Engineer: An arginine stands out at this site, projecting from a target helix toward the acidic side chains of an 89-residue minibinder. The target is from bacterial inosine-5'-monophosphate dehydrogenase.

Target sequence: MNVGHILKAKGADVFTLRPEVSLAEVVQVLAERRIGAIVLVDEAGRVAGIVSERDVVRVLAKFGAGVLEKPIGEAMTVKVKTCSSETAIEEVLAIMTKGRFRHLPVIDGGRLSGIVSIGDVVKTKIEEAEREAEQMREYIAAG

Starting binder: GEAEVLELIRKLLFASEEEQFKLMDEFLEEGPITLEAVKEPFRQVARERPELGKGLIELLKFEAAHMPFPDLVKVREFVEELKEIIASQ

In silico complex, binder last:
């Protein structure tokens, strides 16, 4: 299975913000949209990073309330790593674990087409393994 | 590497939902975010910026749903404390 299968199942919705916005704006969008991450897109339309609710919570715990007034780039280091719809989910999981990413923006043809989380990938692998186990039980019971 | 990912998936197949969150956090090698570490910053935001405090409550609920805190009762109690602070401002 690949990332494209995940996006078909969960949807391809992704929210973006400019990297110059404050963490306070990030908090508002995360809360209002009830989403776990926002993709940062620069003026040229390129992915500049990603910020999650966990990143915000961690930075607040470390630096205190005043950090919310700072632009994202001053408050934290943003990482830039992406995948494509054709990327195998095993490869995505390897990228996420090696780089410690909880989310990856999905780029197809130079265009942001979605976002996948490590939870999405794990859920897909678990469902795949459960399906295979059920098929084996049905095969044995039928024999 | 790949072997470590496969081992994680095997552990997740037999884990409870709560244990799955713990396994994911350990695997990502993220330092723990404890409720104690967030309490005072969150209180300060609730006092000084009540609208952002409401947003932080939603983020805390989101984090608790996707990361096992040691005691969900304590998380719920803290959420109620933040609501009281916001209401008093």
């Amino acid at each position: 299975m690949n990332v494209g299968h995940i996006l078909k199942a969960k949807g391809a919705d992704v929210f973006t913000l400019r990297p110059e916005v404050s963490l306070a704006e990030v908090v508002q969008v995360l809360a209002e949209r009830r989403i776990g991450a926002i993709v940062l897109v620069d003026e040229a339309g390129r992915v500049a990073g990603i910020v999650s609710e966990r990143d915000v919570v961690r930075v607040l715990a470390k630096f205190g309330a005043g950090v919310l007034e700072k632009p994202i780039g001053e408050a934290m280091t943003v990482k830039v790593k992406t995948c494509s719809s054709e990327t195998a989910i095993e490869e995505v999981l390897a990228i996420m674990t090696k780089g410690r990413f909880r989310h990856l923006p999905v780029i197809d043809g130079g265009r942001l087409s979605g976002i996948v989380s490590i939870g999405d990938v794990v859920k897909t692998k678990i469902e795949e393994a459960e399906r295979e186990a059920e098929q084996m039980r049905e095969y044995i019971a039928a024999g | 590497g790949e072997a470590e990912v496969l081992e994680l998936i095997r552990k997740l197949l037999f884990a409870s939902e709560e244990e799955q969150f713990k396994l994911m956090d350990e695997f990502l090698e993220e330092g723990p975010i404890t409720l104690e570490a967030v309490k005072e910053p969150f209180r300060q935001v609730a006092r000084e910026r009540p609208e952002l405090g409401k947003g932080l409550i939603e983020l805390l609920k989101f984090e608790a749903a996707h990361m096992p805190f040691p005691d969900l009762v304590k998380v719920r109690e803290f959420v109620e404390e933040l609501k009281e602070i916001i209401a008093s401002q």

Analyst: That is the target's Arg54, near its Arg58, Arg100 and Arg102. Nonpolar patches lie on either side, around Val27 and Leu60 and around Leu93 and Ile118. All structures and outcomes here come from computation, and none has been checked by experiment.

Engineer: With the starting binder as the reference, what does E29M/E30S do?

Analyst: It ranks far lower. In the binder's loop, Glu29 forms a salt bridge with target Arg100, and Glu30 with Arg54, Arg58 and Arg102. The neutral replacements hardly reach these arginines, so lost charge pairing is the likely cost.

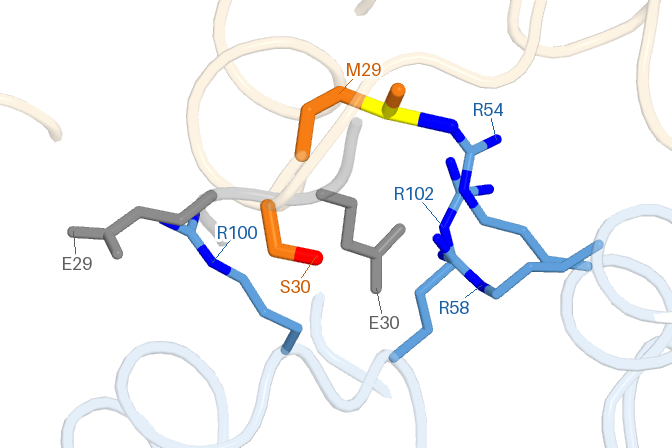
E30S and E29M by target Arg54, Arg58, Arg100 and Arg102, with old side chains gray, new ones orange and target residues blue. Dashes in these pictures mark polar contacts in a single prediction; the text goes by what most predictions agree on, which may be fewer bonds.

Engineer: And F27Y/E58Y/F69E?

Analyst: This candidate ranks higher and becomes the reference. On the binder's fourth helix, Glu58 meets only target Ala31, whereas Tyr58 lies against Leu30, Ala31 and Arg34 and hydrogen-bonds to the Ile35 backbone. A ring with a polar tip plausibly suits that ledge, though the replacements arrive together. Binder Tyr27 loosens against target Thr97, and position 69 has no lasting contact.

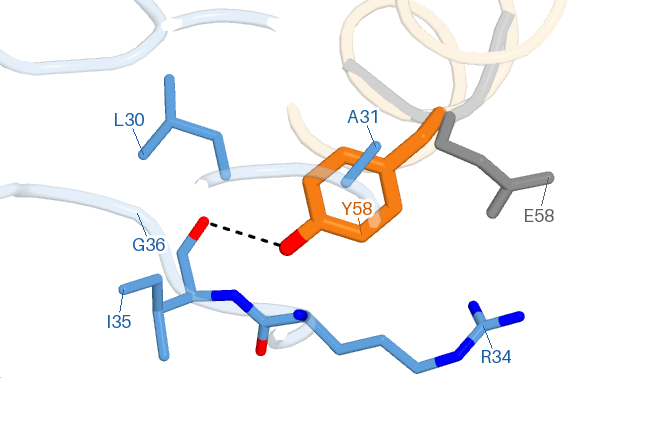
E58Y beside target Leu30, Ala31, Arg34 and Ile35.

Engineer: What about E29R/P41I/E63S?

Analyst: Predicted binding is greatly reduced. Binder Arg29 faces target Arg100 with a like charge, and Ser63 trades the salt bridge to target Arg54 for a hydrogen bond to Glu53. Ile41, on the third helix, extends from target Gly64 to Leu60 and Ala65, but nearby binder contacts slip. No single cause is isolated.

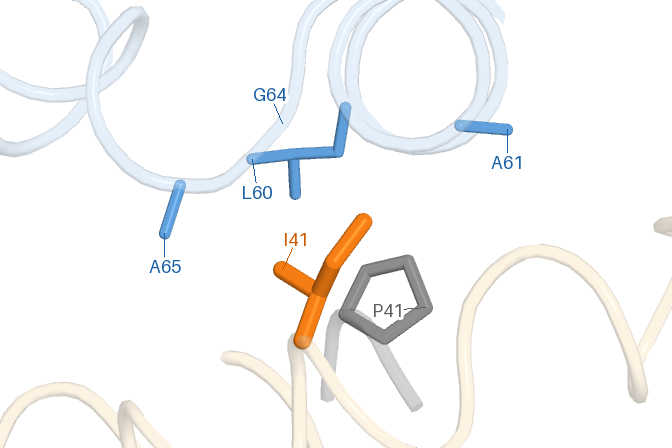
P41I beside target Leu60, Gly64 and Ala65.

Engineer: How does L13M/D25K fare?

Analyst: It ranks lower. Asp25, on the binder's second helix, pairs with target Arg54 and Arg102, while Lys25 finds no stable partner, probably because the arginines repel it. Binder Met13 keeps target Ala129 but loses Ile126.

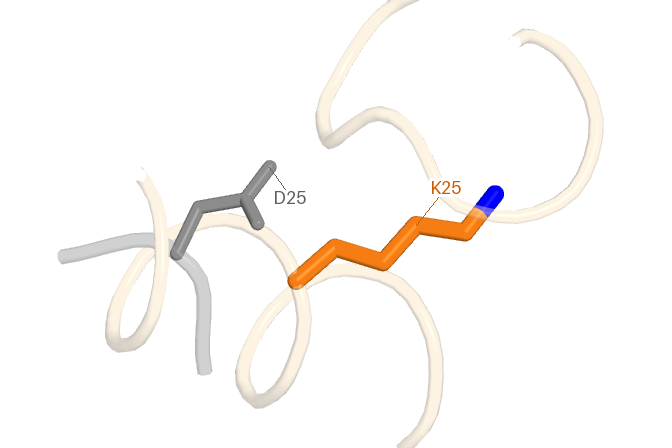
D25K, with the old binder overlaid on the new pose and no target residue near enough to draw.

Engineer: What happens with I9F/L13H?

Analyst: Predicted binding is essentially unchanged, so the reference stays. On the first helix, Phe9 keeps isoleucine's contacts with target Leu93 and Lys125 and adds Glu90. His13 gives up Ile126 and only grazes Ala129. Gain and loss may cancel.

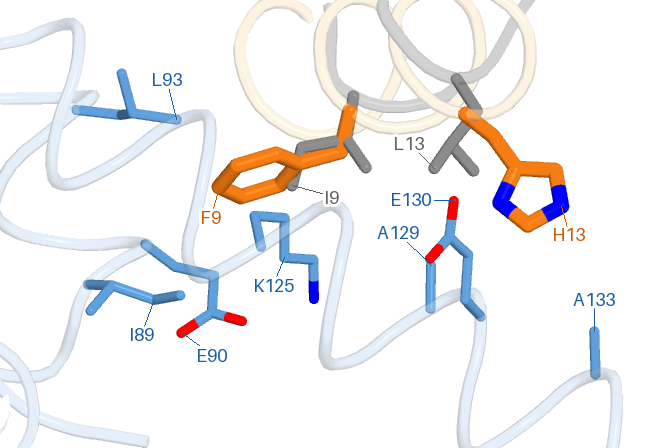
I9F and L13H near target Glu90, Leu93, Lys125 and Ala129.

Engineer: And G55S/Y58E/E69Y?

Analyst: These are predicted to destabilize the complex. Binder Ser55 sits closer to target Val27 than glycine does, and Tyr69 stays off the interface. Glu58 forfeits the ring's packing and its hydrogen bond to target Ile35, the likeliest cause.

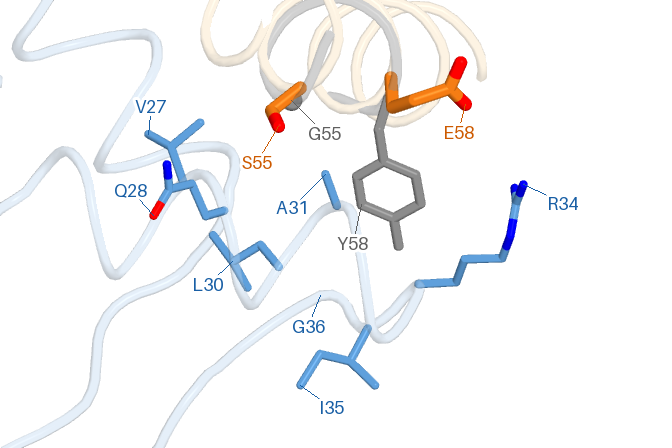
Y58E and G55S near target Val27, Leu30, Ala31, Arg34 and Ile35.

Engineer: What does F42Y/Y58D give?

Analyst: A far lower ranking, with no reliable binding arrangement to inspect. In the reference, binder Phe42 rests on target Leu60. Burying a hydroxyl there could be costly, as could losing the Tyr58 ring, but both are guesses.

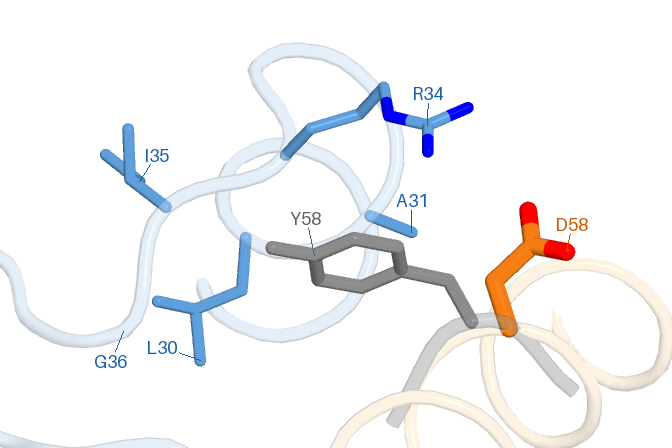
Y58D with target Leu30, Ala31, Arg34 and Ile35.

Engineer: How about V5A/Y58E?

Analyst: Predicted binding is reduced. On the first helix, Ala5 keeps target Leu93 but loses valine's contact with Ala94. Binder Glu58 again reaches only target Ala31. The recurring decline points toward tyrosine at 58, although other replacements accompany it each time.

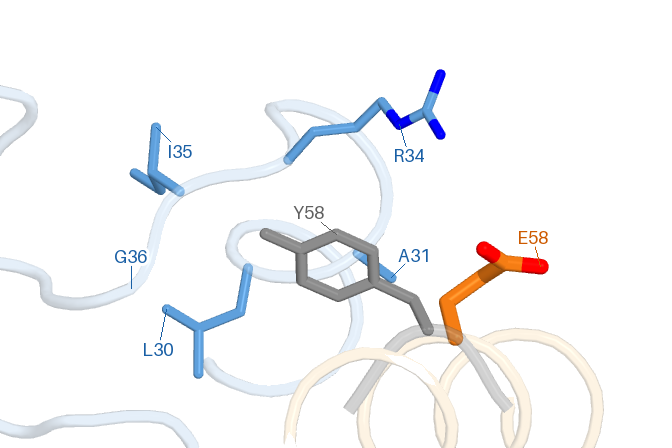
Y58E beside target Leu30, Ala31, Arg34 and Ile35.

Engineer: And I33L/Q44S?

Analyst: The candidate ranks lower. In the loop, Leu33 touches target Arg54, Val57 and Arg58 just as isoleucine does, so its contacts explain little. Ser44 falls short of glutamine's packing on target Ala65, and binder Arg49 loses its salt bridge to target Glu69. That edge may be loosening.

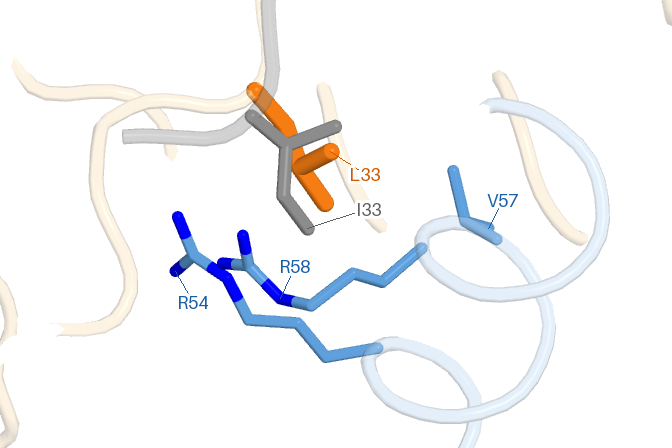
I33L against target Arg54, Val57 and Arg58.

Engineer: What comes of G31P/L72K?

Analyst: The pair is predicted to stabilize the complex and joins the reference. Binder Pro31 keeps glycine's backbone hydrogen bond to target Arg58, loses the one to Arg54, and adds packing against Arg58. Proline may also stiffen the loop in a useful shape. Position 72 stays clear of the target, but an indirect contribution is possible.

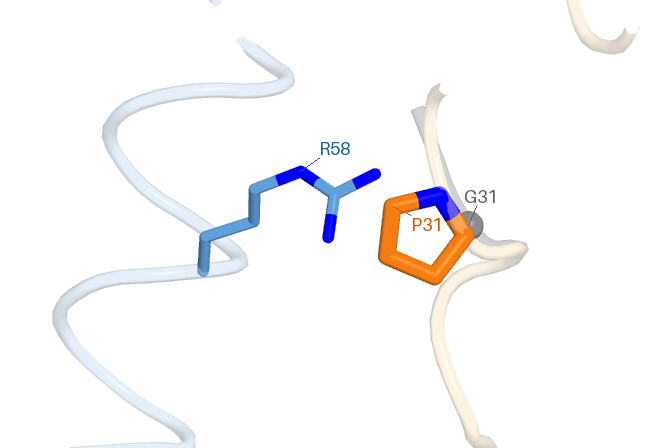
G31P beside target Arg58.

Engineer: What about A3P/E29R/A37D?

Analyst: The ranking holds about level, and none is kept. Binder position 3 has no lasting contact, and 37 only brushes target Ala61 either way. Arg29 loses the salt bridge to target Arg100 but still lies against it, so that charge pair appears dispensable here.

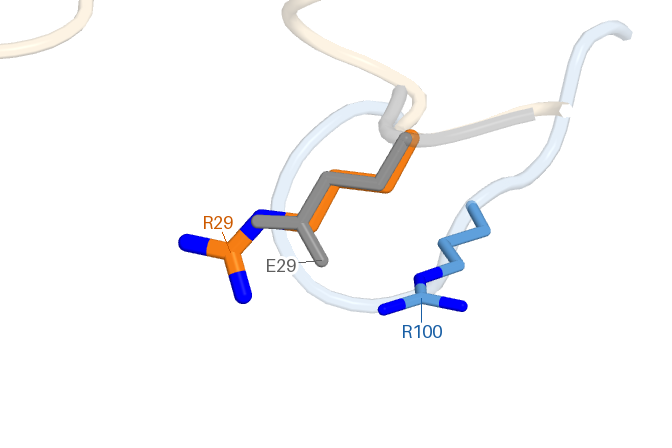
E29R beside target Arg100.

Engineer: And A37S/F42L/L52N?

Analyst: Predicted binding falls. Binder Phe42 covers target Val57 and Leu60, while the smaller Leu42 scarcely meets Leu60. Leu52 rests on target Ala24, Val27 and Gln28, which polar Asn52 only skims. Ser37 remains marginal. Poorer nonpolar coverage probably accounts for the drop.

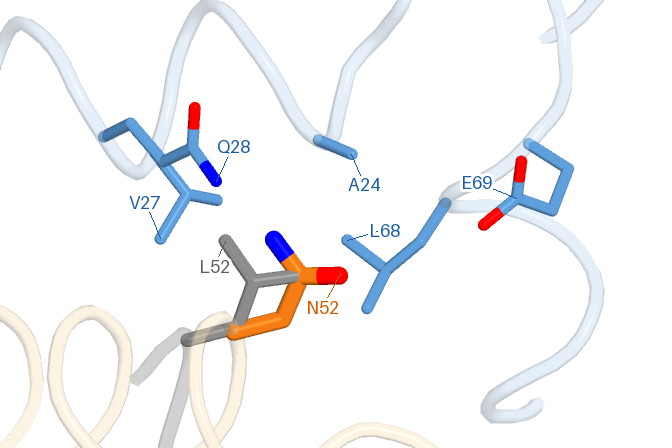
L52N near target Ala24, Val27, Gln28 and Leu68.

Engineer: How does L13P/E29K/Y58E compare?

Analyst: It ranks below the reference. Binder Pro13 loses target Ile126 and may distort its own helix. Lys29 exchanges the salt bridge with target Arg100 for a backbone hydrogen bond, and Glu58 again leaves target Leu30, Arg34 and Ile35 uncovered. Each could contribute.

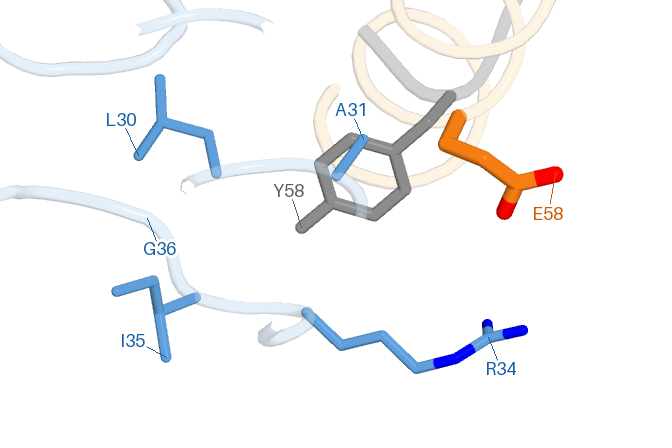
Y58E near target Leu30, Ala31, Arg34 and Ile35.

Engineer: What does Q20W/D25E/P31Y do?

Analyst: It is predicted to destabilize the complex. On the second helix, Trp20 gains packing on target Ile118, Gly119 and Val122. But Glu25 loses aspartate's salt bridges, and Tyr31 lets go of target Arg58. Binder Glu29 switches to target Arg54, Arg58 and Arg102, suggesting a rearranged loop. Side-chain length may matter at 25 as well as charge.

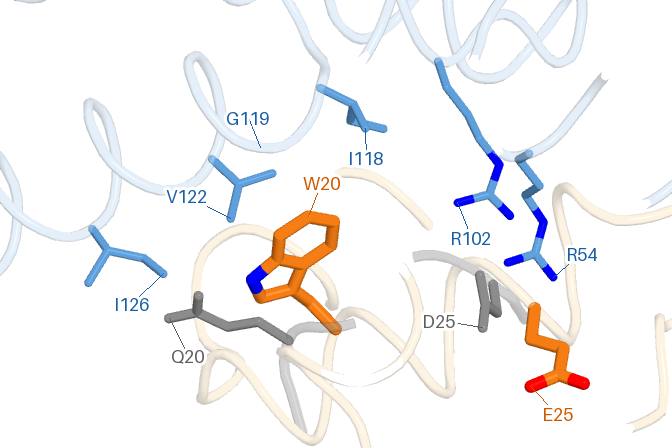
Q20W and D25E near target Arg54, Arg102, Ile118 and Val122.

Engineer: And P31Y/A37E/E63F?

Analyst: Predicted binding stays about the same, as does the reference. Binder Tyr31 only grazes target Arg58, and Glu37 remains peripheral. Phe63 loses the salt bridge to target Arg54 but also removes a like-charge encounter with Glu53, perhaps an even trade. Neither Pro31 nor Glu63 looks indispensable.

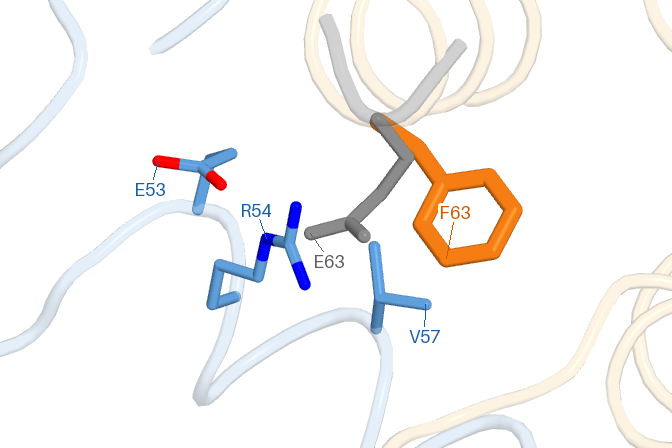
E63F near target Glu53, Arg54 and Val57.

Engineer: What about L8F/E29R/A37D?

Analyst: Predicted binding is improved, and all three enter the reference. On the first helix, Leu8 meets only target Leu93, while Phe8 also reaches Ile118 and Val122. Binder Arg29 now hydrogen-bonds to target Thr97 despite the like charge of Arg100, and Tyr27 gains packing and a hydrogen bond at target Leu93. Asp37 stays marginal. Since E29R/A37D is neutral alongside A3P, the better filling by Phe8 is the likely difference.

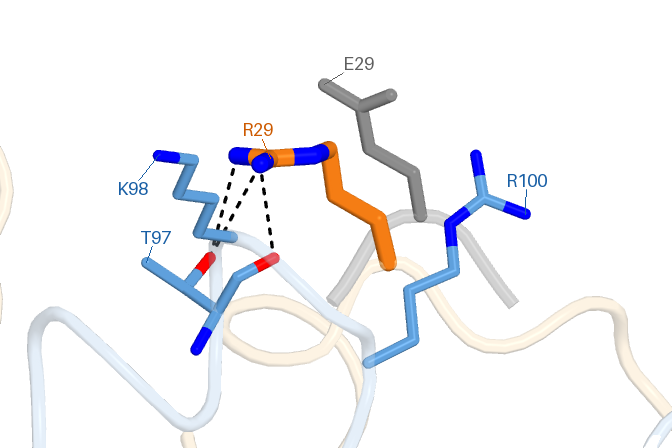
E29R beside target Thr97, Lys98 and Arg100.

Engineer: How does L13I/L28K/R29E fare?

Analyst: It ranks lower. Binder Leu28 nestles among target Met96, Phe101, Arg102 and Ile118, whereas Lys28 leaves that pocket for Arg100, as expected of a charge in greasy, positive surroundings. Glu29 loses the hydrogen bonds to target Thr97 without restoring a salt bridge, and Ile13 hardly meets target Ile126.

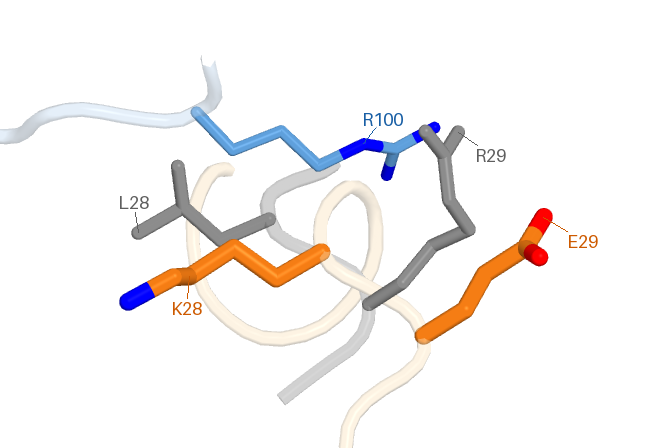
L28K and R29E near target Arg100, with the old binder overlaid on the new pose.

Engineer: And F8W/L59M/F62Y?

Analyst: Predicted binding drops sharply. Binder Trp8 loses target Val122, and Val5 comes away from Glu90, Leu93 and Ala94, so the larger ring may displace the first helix. On the fourth helix, Met59 trades target Leu30 and Val57 for Val27, while Tyr62 keeps phenylalanine's contacts with Gly36 and Glu53. These shifts only partly explain so large a fall.

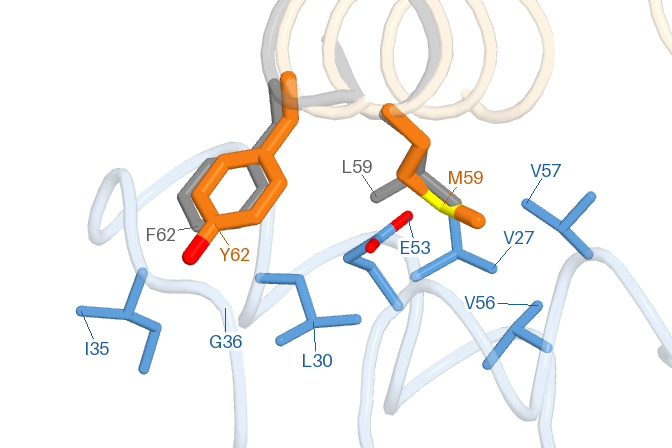
L59M and F62Y near target Val27, Leu30, Gly36, Glu53, Val56 and Val57.

Engineer: Which design comes out best overall?

Analyst: The one carrying L8F/F27Y/E29R/G31P/A37D/E58Y/F69E/L72K. It ranks far higher than the start, and its interface is predicted with confidence.

Final binder: GEAEVLEFIRKLLFASEEEQFKLMDEYLREPPITLEDVKEPFRQVARERPELGKGLIYLLKFEAAHMPEPDKVKVREFVEELKEIIASQ

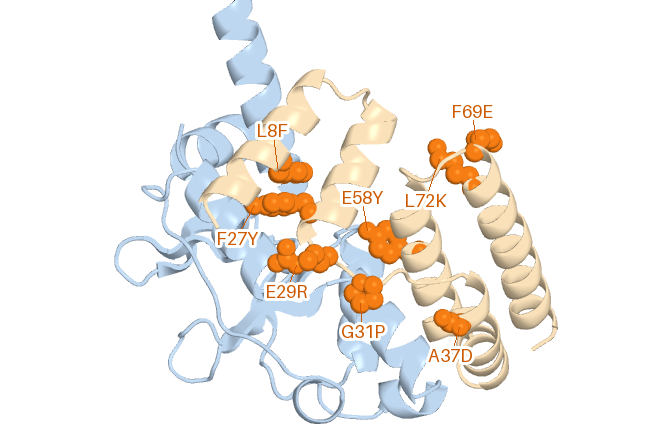
The final complex, with the target pale blue, the binder pale orange and side chains that differ from the start as orange spheres.

Engineer: So what does this target want from a binder?

Analyst: The predictions favor an acidic center between two nonpolar flanks. Binder Asp25 and Glu30 pair with target Arg54 and Arg102, and Pro31 and Ile33 lie against Arg58. Position 29 can be arginine, hydrogen-bonding to target Thr97.

On one flank, binder Val5, Phe8, Tyr27 and Leu28 cover the patch around target Leu93 and Ile118. On the other, binder Phe42, Leu52 and Leu59 supply nonpolar bulk around target Val27, Val57 and Leu60, while Tyr58 adds a ring and hydrogen bonds to the target's backbone.

Candidates rank lower when they carry lysine at 25 or 28, an acid at 58, smaller or more polar residues at 42 and 52, or tryptophan at 8, or when they neutralize 29 and 30 together. Because replacements come in groups, these are predicted tendencies, with no effect pinned to one residue alone.